# Redesigning an antibody interface on a plasmid stabilization system protein

Target, the plasmid stabilization system protein from Acidicapsa dinghuensis (possibly one domain of it): MRIRWLRQALRTLDEEATYIAADDKTAARLVVGRILEAVERLSEQPGAGRPGRVPGTRELVVRNTRYILPYRVRGDTIEILRVFHASRRPPKRW

Starting antibody Fv, heavy chain variable domain (HC) and light chain variable domain (LC): VH: QVQLVESGGGVVKPGGSLRVSCVVSGFSLGYNRMHWVRQAPGKGLEWVSSINQDGDYKNYAESVKGRFTISRDNAKNSLYLQMNSLRAEDTAVYYCARVGFKEILIEVLDPWGQGTLVTVSS VL: QAVVTQPPSVSGAPGQRVIISCTGSGSNIGDGYDVHWYQQLPGTAPKLLIYGDNKRPSGVPDRFSGSKSGTSASLAITGLQAEDEADYYCQSNESFTTAVFGGGTKLTVL

Residues are numbered sequentially along each chain as shown.

Where does the antibody sit? Mostly on target helices. One patch is greasy, with Leu10, Leu13, Ala17, Leu30, Val32 and Leu36. Around it lie charged residues: Arg29, Arg34 and Arg41 are positive, while Asp14, Glu37, Glu40 and Glu44 are negative. Strand residues Arg2 and Trp5 complete the site.

How does the starting design hold on? In CDR-H3, HC Phe101, Ile104 and Leu105 pack against the greasy patch and Arg29. In CDR-H2, HC Asn52 and Tyr57 bond to target glutamates, and HC Asp54 pairs with target Arg34. In CDR-L3, LC Ser95, Phe96 and Thr97 gather around target Glu40, and in CDR-L1, LC Asp31 pairs with target Arg2.

Is any of this measured? No: the structures are predicted, and the binding outcomes are computational estimates drawn from predicted interface scores, with no laboratory test behind them.

The starting design is the first baseline. A mutant that improves on the baseline replaces it; otherwise the baseline stays.

## HC Phe101Asp, HC Ile104Thr and LC Thr97Ser

What happens when two CDR-H3 residues and one CDR-L3 residue change together, to aspartate, threonine and serine?

Predicted affinity decreases sharply, and the baseline stays. In the baseline, HC Phe101 packs on target Arg29, HC Ile104 on target Ala17, and LC Thr97 both packs on and hydrogen-bonds to target Glu40. The mutant has no reliable predicted placement, so its new contacts cannot be read. Swapping two greasy heavy-chain side chains for polar ones probably weakens the packing, though the three mutations cannot be separated.

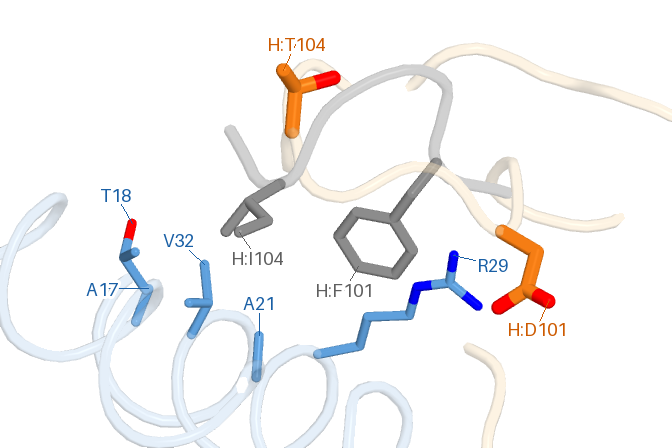
HC Ile104Thr and HC Phe101Asp laid onto the baseline pose, with old side chains gray, new ones orange and target residues, including Ala17, Arg29 and Val32, blue. In every panel, a dashed line is a polar contact in that particular model; a bond that most other predictions lack is treated as absent in the text.

## HC Tyr57Asn, HC Ile104Val and LC Phe96Leu

Can smaller side chains serve in CDR-H2, CDR-H3 and CDR-L3 at once?

This mutant is predicted to diminish binding by a large margin, so the baseline is unchanged. HC Tyr57 starts out packed on target Glu37, Glu40 and Arg41, with hydrogen bonds to target Glu40 and Glu44. LC Phe96 covers target Gly33, Leu36, Glu37 and Glu40, while HC Ile104 touches target Ala17. The model finds no dependable pose for the replacements. Lost size and aromatic surface may be to blame, but no single mutation can be singled out.

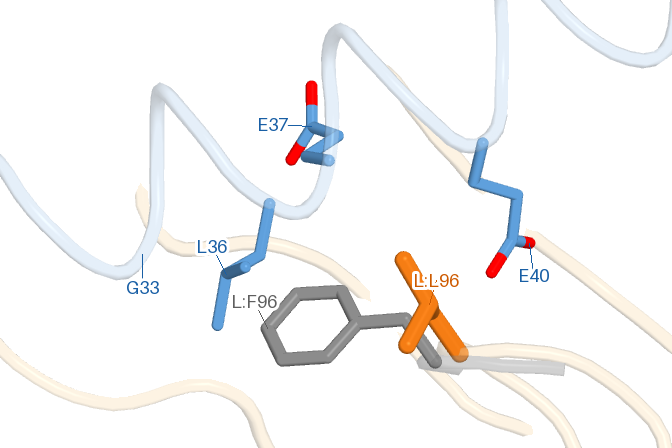
LC Phe96Leu laid onto the baseline pose, beside target Gly33, Leu36, Glu37 and Glu40.

## HC Leu105Met, LC Phe96Arg and LC Thr97Ser

What does the interface make of methionine in CDR-H3 combined with arginine and serine in CDR-L3?

Predicted affinity increases, and this mutant becomes the baseline. HC 105 moves its packing from target Leu13, Asp14 and Val32 to target Leu10 and Leu36. LC Arg96 keeps the packing on target Leu36 and its backbone hydrogen bond to target Glu40, but gives up other packing. LC Ser97 retains its hydrogen bonds to Glu40. Elsewhere, HC Tyr31 gains target Leu30 and HC Ile104 gains target Asp14, while HC Tyr57 loses a hydrogen bond to Glu40. A positive arginine plausibly suits this acidic edge, but the gain belongs to the trio.

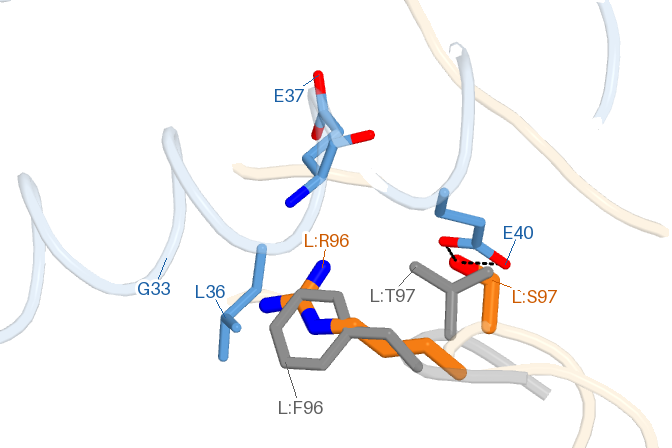
LC Phe96Arg and LC Thr97Ser near target Gly33, Leu36, Glu37 and Glu40.

## HC Ile104Val, LC Arg96Phe and LC Ser97Thr

And if both CDR-L3 positions return to their starting residues while HC Ile104 in CDR-H3 becomes valine?

The prediction is a large drop in affinity, and the baseline holds. There, HC Ile104 packs on target Leu13, Asp14, Ala17 and Val32, LC Arg96 packs on target Leu36, and both light-chain residues hydrogen-bond to target Glu40. None of this can be traced in the mutant, whose pose is uncertain. Removing arginine's positive charge near Glu40 is one possible cause; the shorter valine is another.

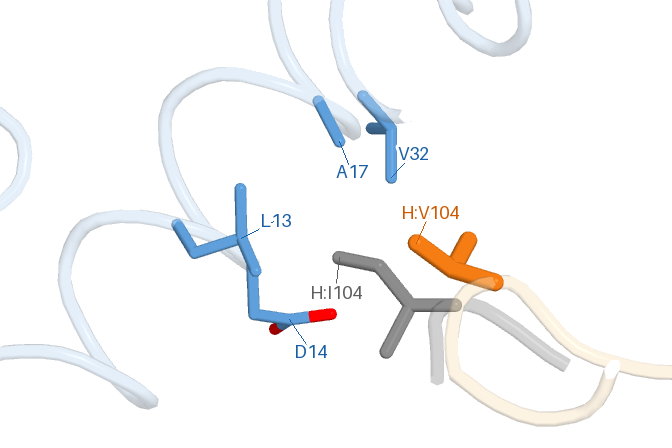
HC Ile104Val laid onto the baseline pose, with target Leu13, Asp14, Ala17 and Val32.

## HC Tyr31Asp, HC Ile104Val and LC Ser97Ile

How does the complex respond to aspartate in CDR-H1, valine in CDR-H3 and isoleucine in CDR-L3?

Binding is predicted to diminish greatly, leaving the baseline in place. HC Tyr31 normally packs on target Thr26 and Leu30, HC Ile104 fills the greasy patch, and LC Ser97 hydrogen-bonds to target Glu40. The mutant yields no trustworthy arrangement to compare. Isoleucine's side chain cannot hydrogen-bond as serine's can, and aspartate lacks tyrosine's ring, so either could contribute.

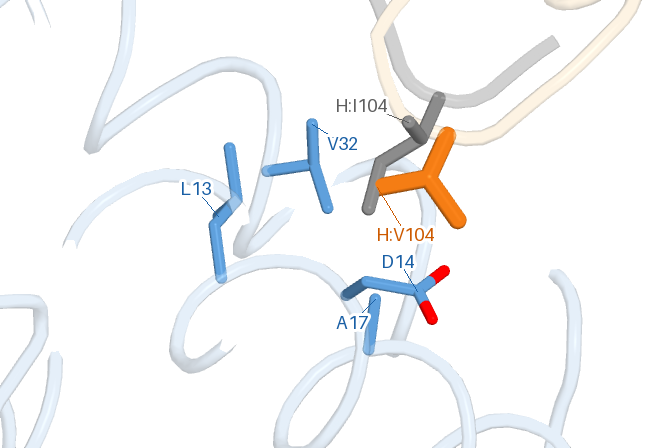
HC Ile104Val near target Leu13, Asp14, Ala17 and Val32.

## HC Phe101Leu

Is leucine, also greasy but without an aromatic ring, an adequate stand-in for phenylalanine in CDR-H3?

Predicted affinity decreases, so phenylalanine stays in the baseline. HC Phe101 packs on target Arg29, Val32 and Leu36; HC Leu101 keeps the first two and loses Leu36. Nearby, HC Ile104 loses target Asp14 and Ala17. New polar contacts, HC Asp54 with target Asn64 and LC Arg96 with target Glu40, do not make up the difference. The likely reason is that leucine is smaller and covers less of the patch.

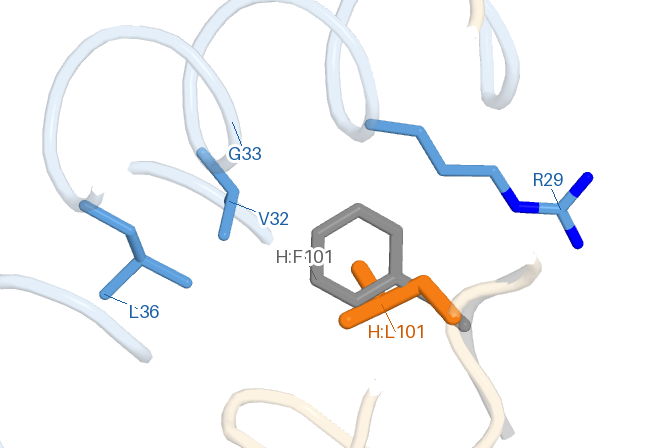
HC Phe101Leu with target Arg29, Val32, Gly33 and Leu36.

## LC Thr98Arg

What can a long, positive side chain do at LC 98, towards the end of CDR-L3?

It is predicted to boost binding, and the baseline now carries LC Arg98. Yet neither threonine nor arginine makes a steady contact with the target. Several contacts even disappear elsewhere: HC Gln53 with target Leu30, HC Phe101 with target Val32, and HC Ile104 with target Asp14. The contacts therefore do not explain the gain.

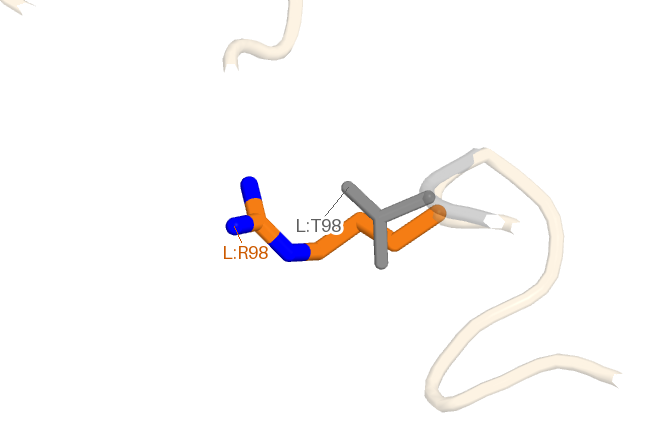
LC Thr98Arg, with no target residue close enough to be drawn.

## LC Arg96Val

Does LC 96 in CDR-L3 need its arginine, or will a small greasy valine do?

Predicted affinity decreases by a large amount, and the baseline keeps arginine. Valine still packs on target Leu36, and its backbone still hydrogen-bonds to target Glu40, but packing on target Gly33 is gone. HC Gln53 regains target Leu30 and HC Tyr57 regains a hydrogen bond to Glu40, without rescuing the prediction. With the backbone bond intact, the loss probably reflects arginine's missing length and positive charge beside an acidic surface.

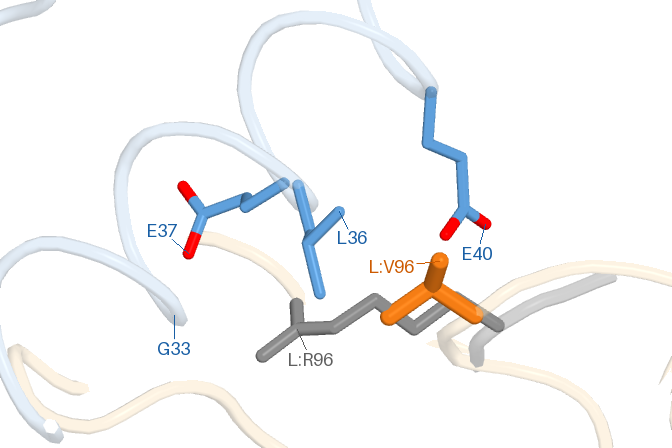
LC Arg96Val near target Gly33, Leu36, Glu37 and Glu40.

## LC Ser95Thr

Serine and threonine both carry a hydroxyl group, so what does threonine's extra methyl group do at LC 95 in CDR-L3?

Predicted affinity is essentially unchanged, and the baseline retains serine. Both residues hydrogen-bond to target Glu40, and threonine also packs against it. The shared hydroxyl group probably explains why the two are interchangeable here; the added packing brings no visible benefit.

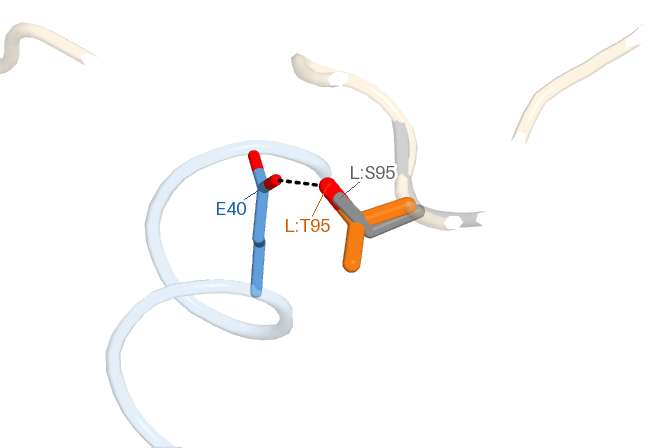
LC Ser95Thr beside target Glu40.

## HC Gly100Leu

What follows when glycine, which has no side chain beyond a hydrogen, becomes leucine next to HC Phe101 in CDR-H3?

The mutant is predicted to boost binding and is adopted as the baseline. Position 100 makes no steady target contact before or after. Its neighbors do change: HC Phe101 gains packing on target Val32 and Leu36, and HC Ile104 gains target Leu13. Perhaps the bulkier residue, less flexible than glycine, helps the loop present those side chains, but this is only an indirect reading.

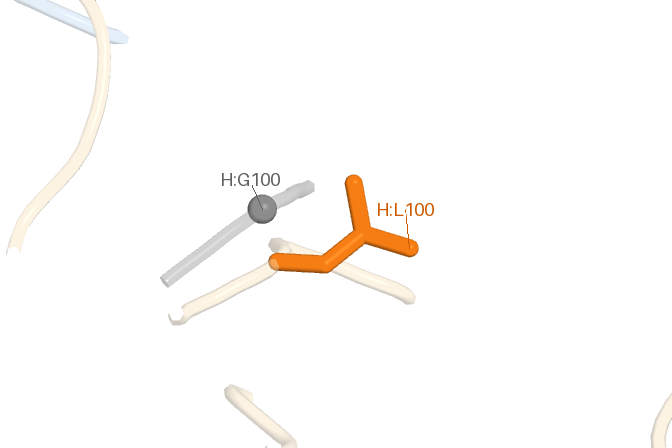
HC Gly100Leu, with no target residue close enough to be drawn.

## LC Arg96Phe

How does phenylalanine, the starting residue at LC 96, fare when it returns alone to CDR-L3?

Predicted affinity falls steeply, so arginine remains in the baseline. LC Arg96 packs on target Leu36 and Glu40 and makes its backbone hydrogen bond to Glu40. With phenylalanine, no confident placement emerges, so the fate of those contacts is unknown. Loss of positive charge near Glu40 is a reasonable suspect, consistent with the valine result. This time the mutation stands alone, so the drop is its own in this background.

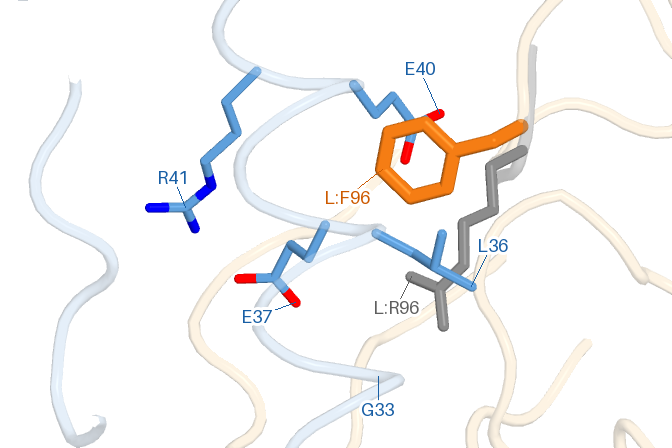
LC Arg96Phe laid onto the baseline pose, near target Gly33, Leu36, Glu37, Glu40 and Arg41.

## HC Gln53Val

What if polar glutamine in CDR-H2 gives way to compact, greasy valine?

Predicted affinity increases, and HC Val53 enters the baseline. The contacts are faint on both sides of the change: glutamine grazes target Leu30, and valine grazes target Arg34. Such marginal touches do not account for the improvement.

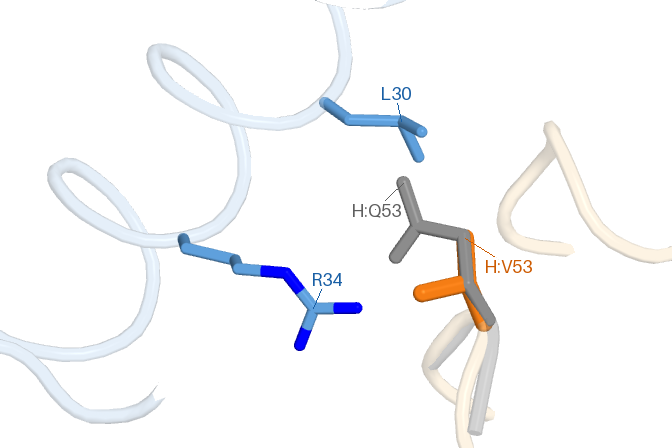
HC Gln53Val near target Leu30 and Arg34.

## HC Tyr31Asp, HC Ile104Pro and LC Arg96Phe

Where does the antibody settle with aspartate in CDR-H1, proline in CDR-H3 and phenylalanine in CDR-L3?

It settles in a different pose, and predicted affinity decreases; the baseline stands. HC Asp31 has no steady contact in place of tyrosine's packing on target Thr26 and Leu30. HC Pro104 packs on target Trp5, Leu10, Leu13 and Leu36, and LC Phe96 on target Ala17, Ala28, Arg29 and Val32. Greasy contacts are plentiful, but LC 96 no longer bonds to target Glu40, which may be part of the cost. The mutations cannot be judged separately.

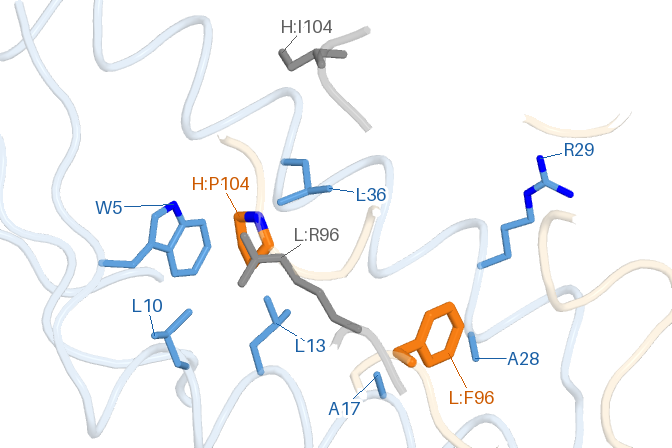
HC Ile104Pro and LC Arg96Phe in the new pose, with the old binder laid onto it and target Trp5, Leu10, Leu13, Ala17, Ala28, Arg29 and Leu36 drawn.

## HC Leu29Phe, HC Tyr31Asp and HC Phe101Leu

Can a new phenylalanine in CDR-H1 offset aspartate at HC 31 and leucine at HC 101?

Binding is predicted to diminish strongly, and the baseline is kept. HC 29 makes no steady contact with either residue. HC Asp31 only grazes target Thr26 and Leu30, where tyrosine packs firmly. HC Leu101 holds target Arg29 and Val32 but loses Gly33 and Leu36. Reduced aromatic surface at HC 31 and 101 is the probable theme, though their shares are unresolved.

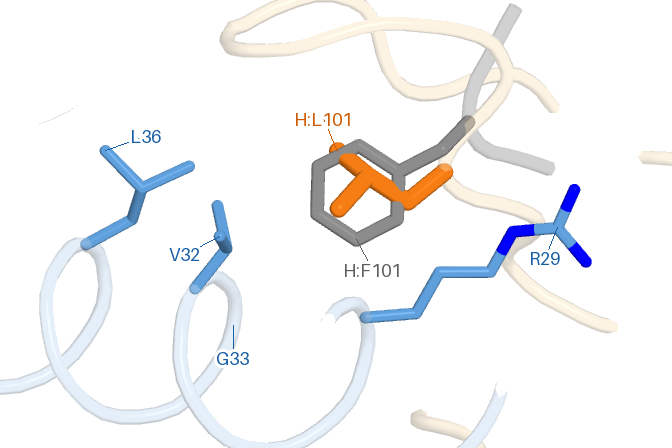
HC Phe101Leu with target Arg29, Val32, Gly33 and Leu36.

## HC Asn52Leu, HC Ile104Lys and LC Gly26Ser

What becomes of the interface with leucine in CDR-H2, lysine in CDR-H3 and serine in CDR-L1?

Predicted affinity decreases markedly, and nothing is carried forward. HC Asn52 hydrogen-bonds to and packs on target Glu37, HC Ile104 packs on target Leu13, Asp14, Ala17 and Val32, and LC Gly26 only brushes target Arg2. The mutant has no confident pose. Placing charged lysine in a largely greasy patch probably hurts, but leucine also removes asparagine's polar group, so the blame stays shared.

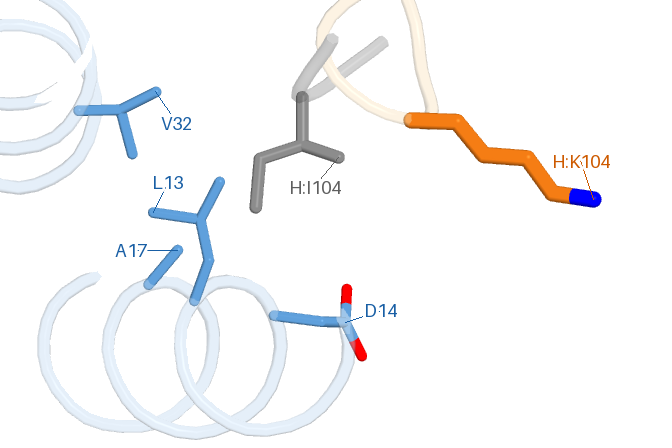
HC Ile104Lys laid onto the baseline pose, near target Leu13, Asp14, Ala17 and Val32.

## HC Tyr31Asp

What does aspartate at HC 31 in CDR-H1 do by itself?

By itself, it is predicted to diminish binding greatly, so tyrosine stays. HC Tyr31 packs on target Thr26 and Leu30; aspartate makes no steady contact, and the whole pose shifts. A small charged side chain probably cannot replace the broad aromatic surface tyrosine lays against Leu30.

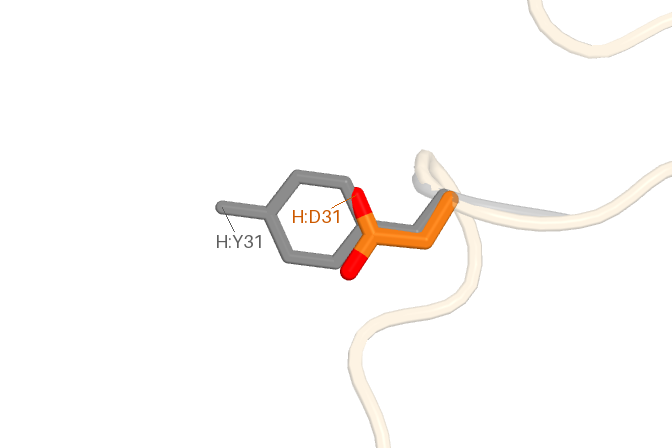
HC Tyr31Asp in the new pose with the old binder laid onto it, and no target residue close enough to be drawn.

## The final design

Which sequence comes out best? The baseline carrying HC Gln53Val, HC Gly100Leu, HC Leu105Met, LC Phe96Arg, LC Thr97Ser and LC Thr98Arg does, with predicted affinity far above the starting design and a confident predicted interface.

Final antibody Fv: VH: QVQLVESGGGVVKPGGSLRVSCVVSGFSLGYNRMHWVRQAPGKGLEWVSSINVDGDYKNYAESVKGRFTISRDNAKNSLYLQMNSLRAEDTAVYYCARVLFKEIMIEVLDPWGQGTLVTVSS VL: QAVVTQPPSVSGAPGQRVIISCTGSGSNIGDGYDVHWYQQLPGTAPKLLIYGDNKRPSGVPDRFSGSKSGTSASLAITGLQAEDEADYYCQSNESRSRAVFGGGTKLTVL

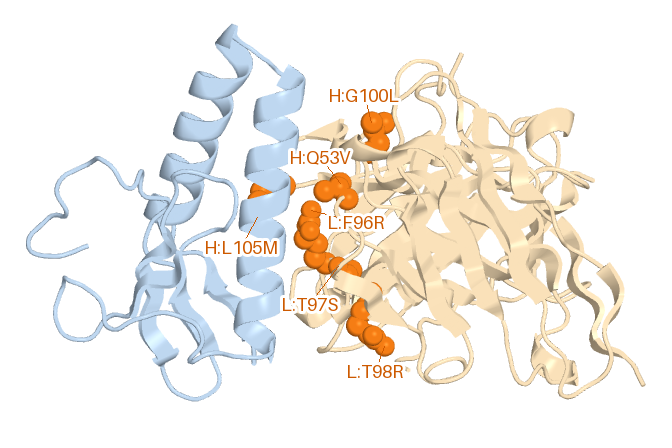
The whole final complex, with the target pale blue, the binder pale orange and the side chains that differ from the start shown as orange spheres.

## What this target wants from a binder

Which positions carry the interface? The predictions favor an aromatic residue at HC 31, over target Thr26 and Leu30, and another at HC 101, over target Arg29, Val32, Gly33 and Leu36. Aspartate alone at HC 31 and leucine alone at HC 101 both lower predicted affinity. At HC 104, isoleucine fits the greasy patch; threonine, valine, lysine and proline all appear in weaker mutants, but always in company, so that preference is less certain.

What suits the acidic edge? Arginine is favored at LC 96, where valine and phenylalanine each fail alone. A hydroxyl group serves at LC 95, with serine and threonine equivalent. Serine at LC 97 and methionine at HC 105 belong to a successful trio, so their own value is unproven. HC Asn52 and Tyr57 reach target glutamates, but they are replaced only in combinations.

What else helps, and what is best avoided? HC Val53, HC Leu100 and LC Arg98 each raise predicted affinity alone, with little or no direct contact, so residues beside the interface deserve attention too. HC Asp54 with target Arg34, and LC Asp31 with target Arg2, are charge pairs worth keeping, though neither is tested by mutation. The predictions advise against trading aromatic surface for a small acid at HC 31, or arginine for a greasy residue at LC 96.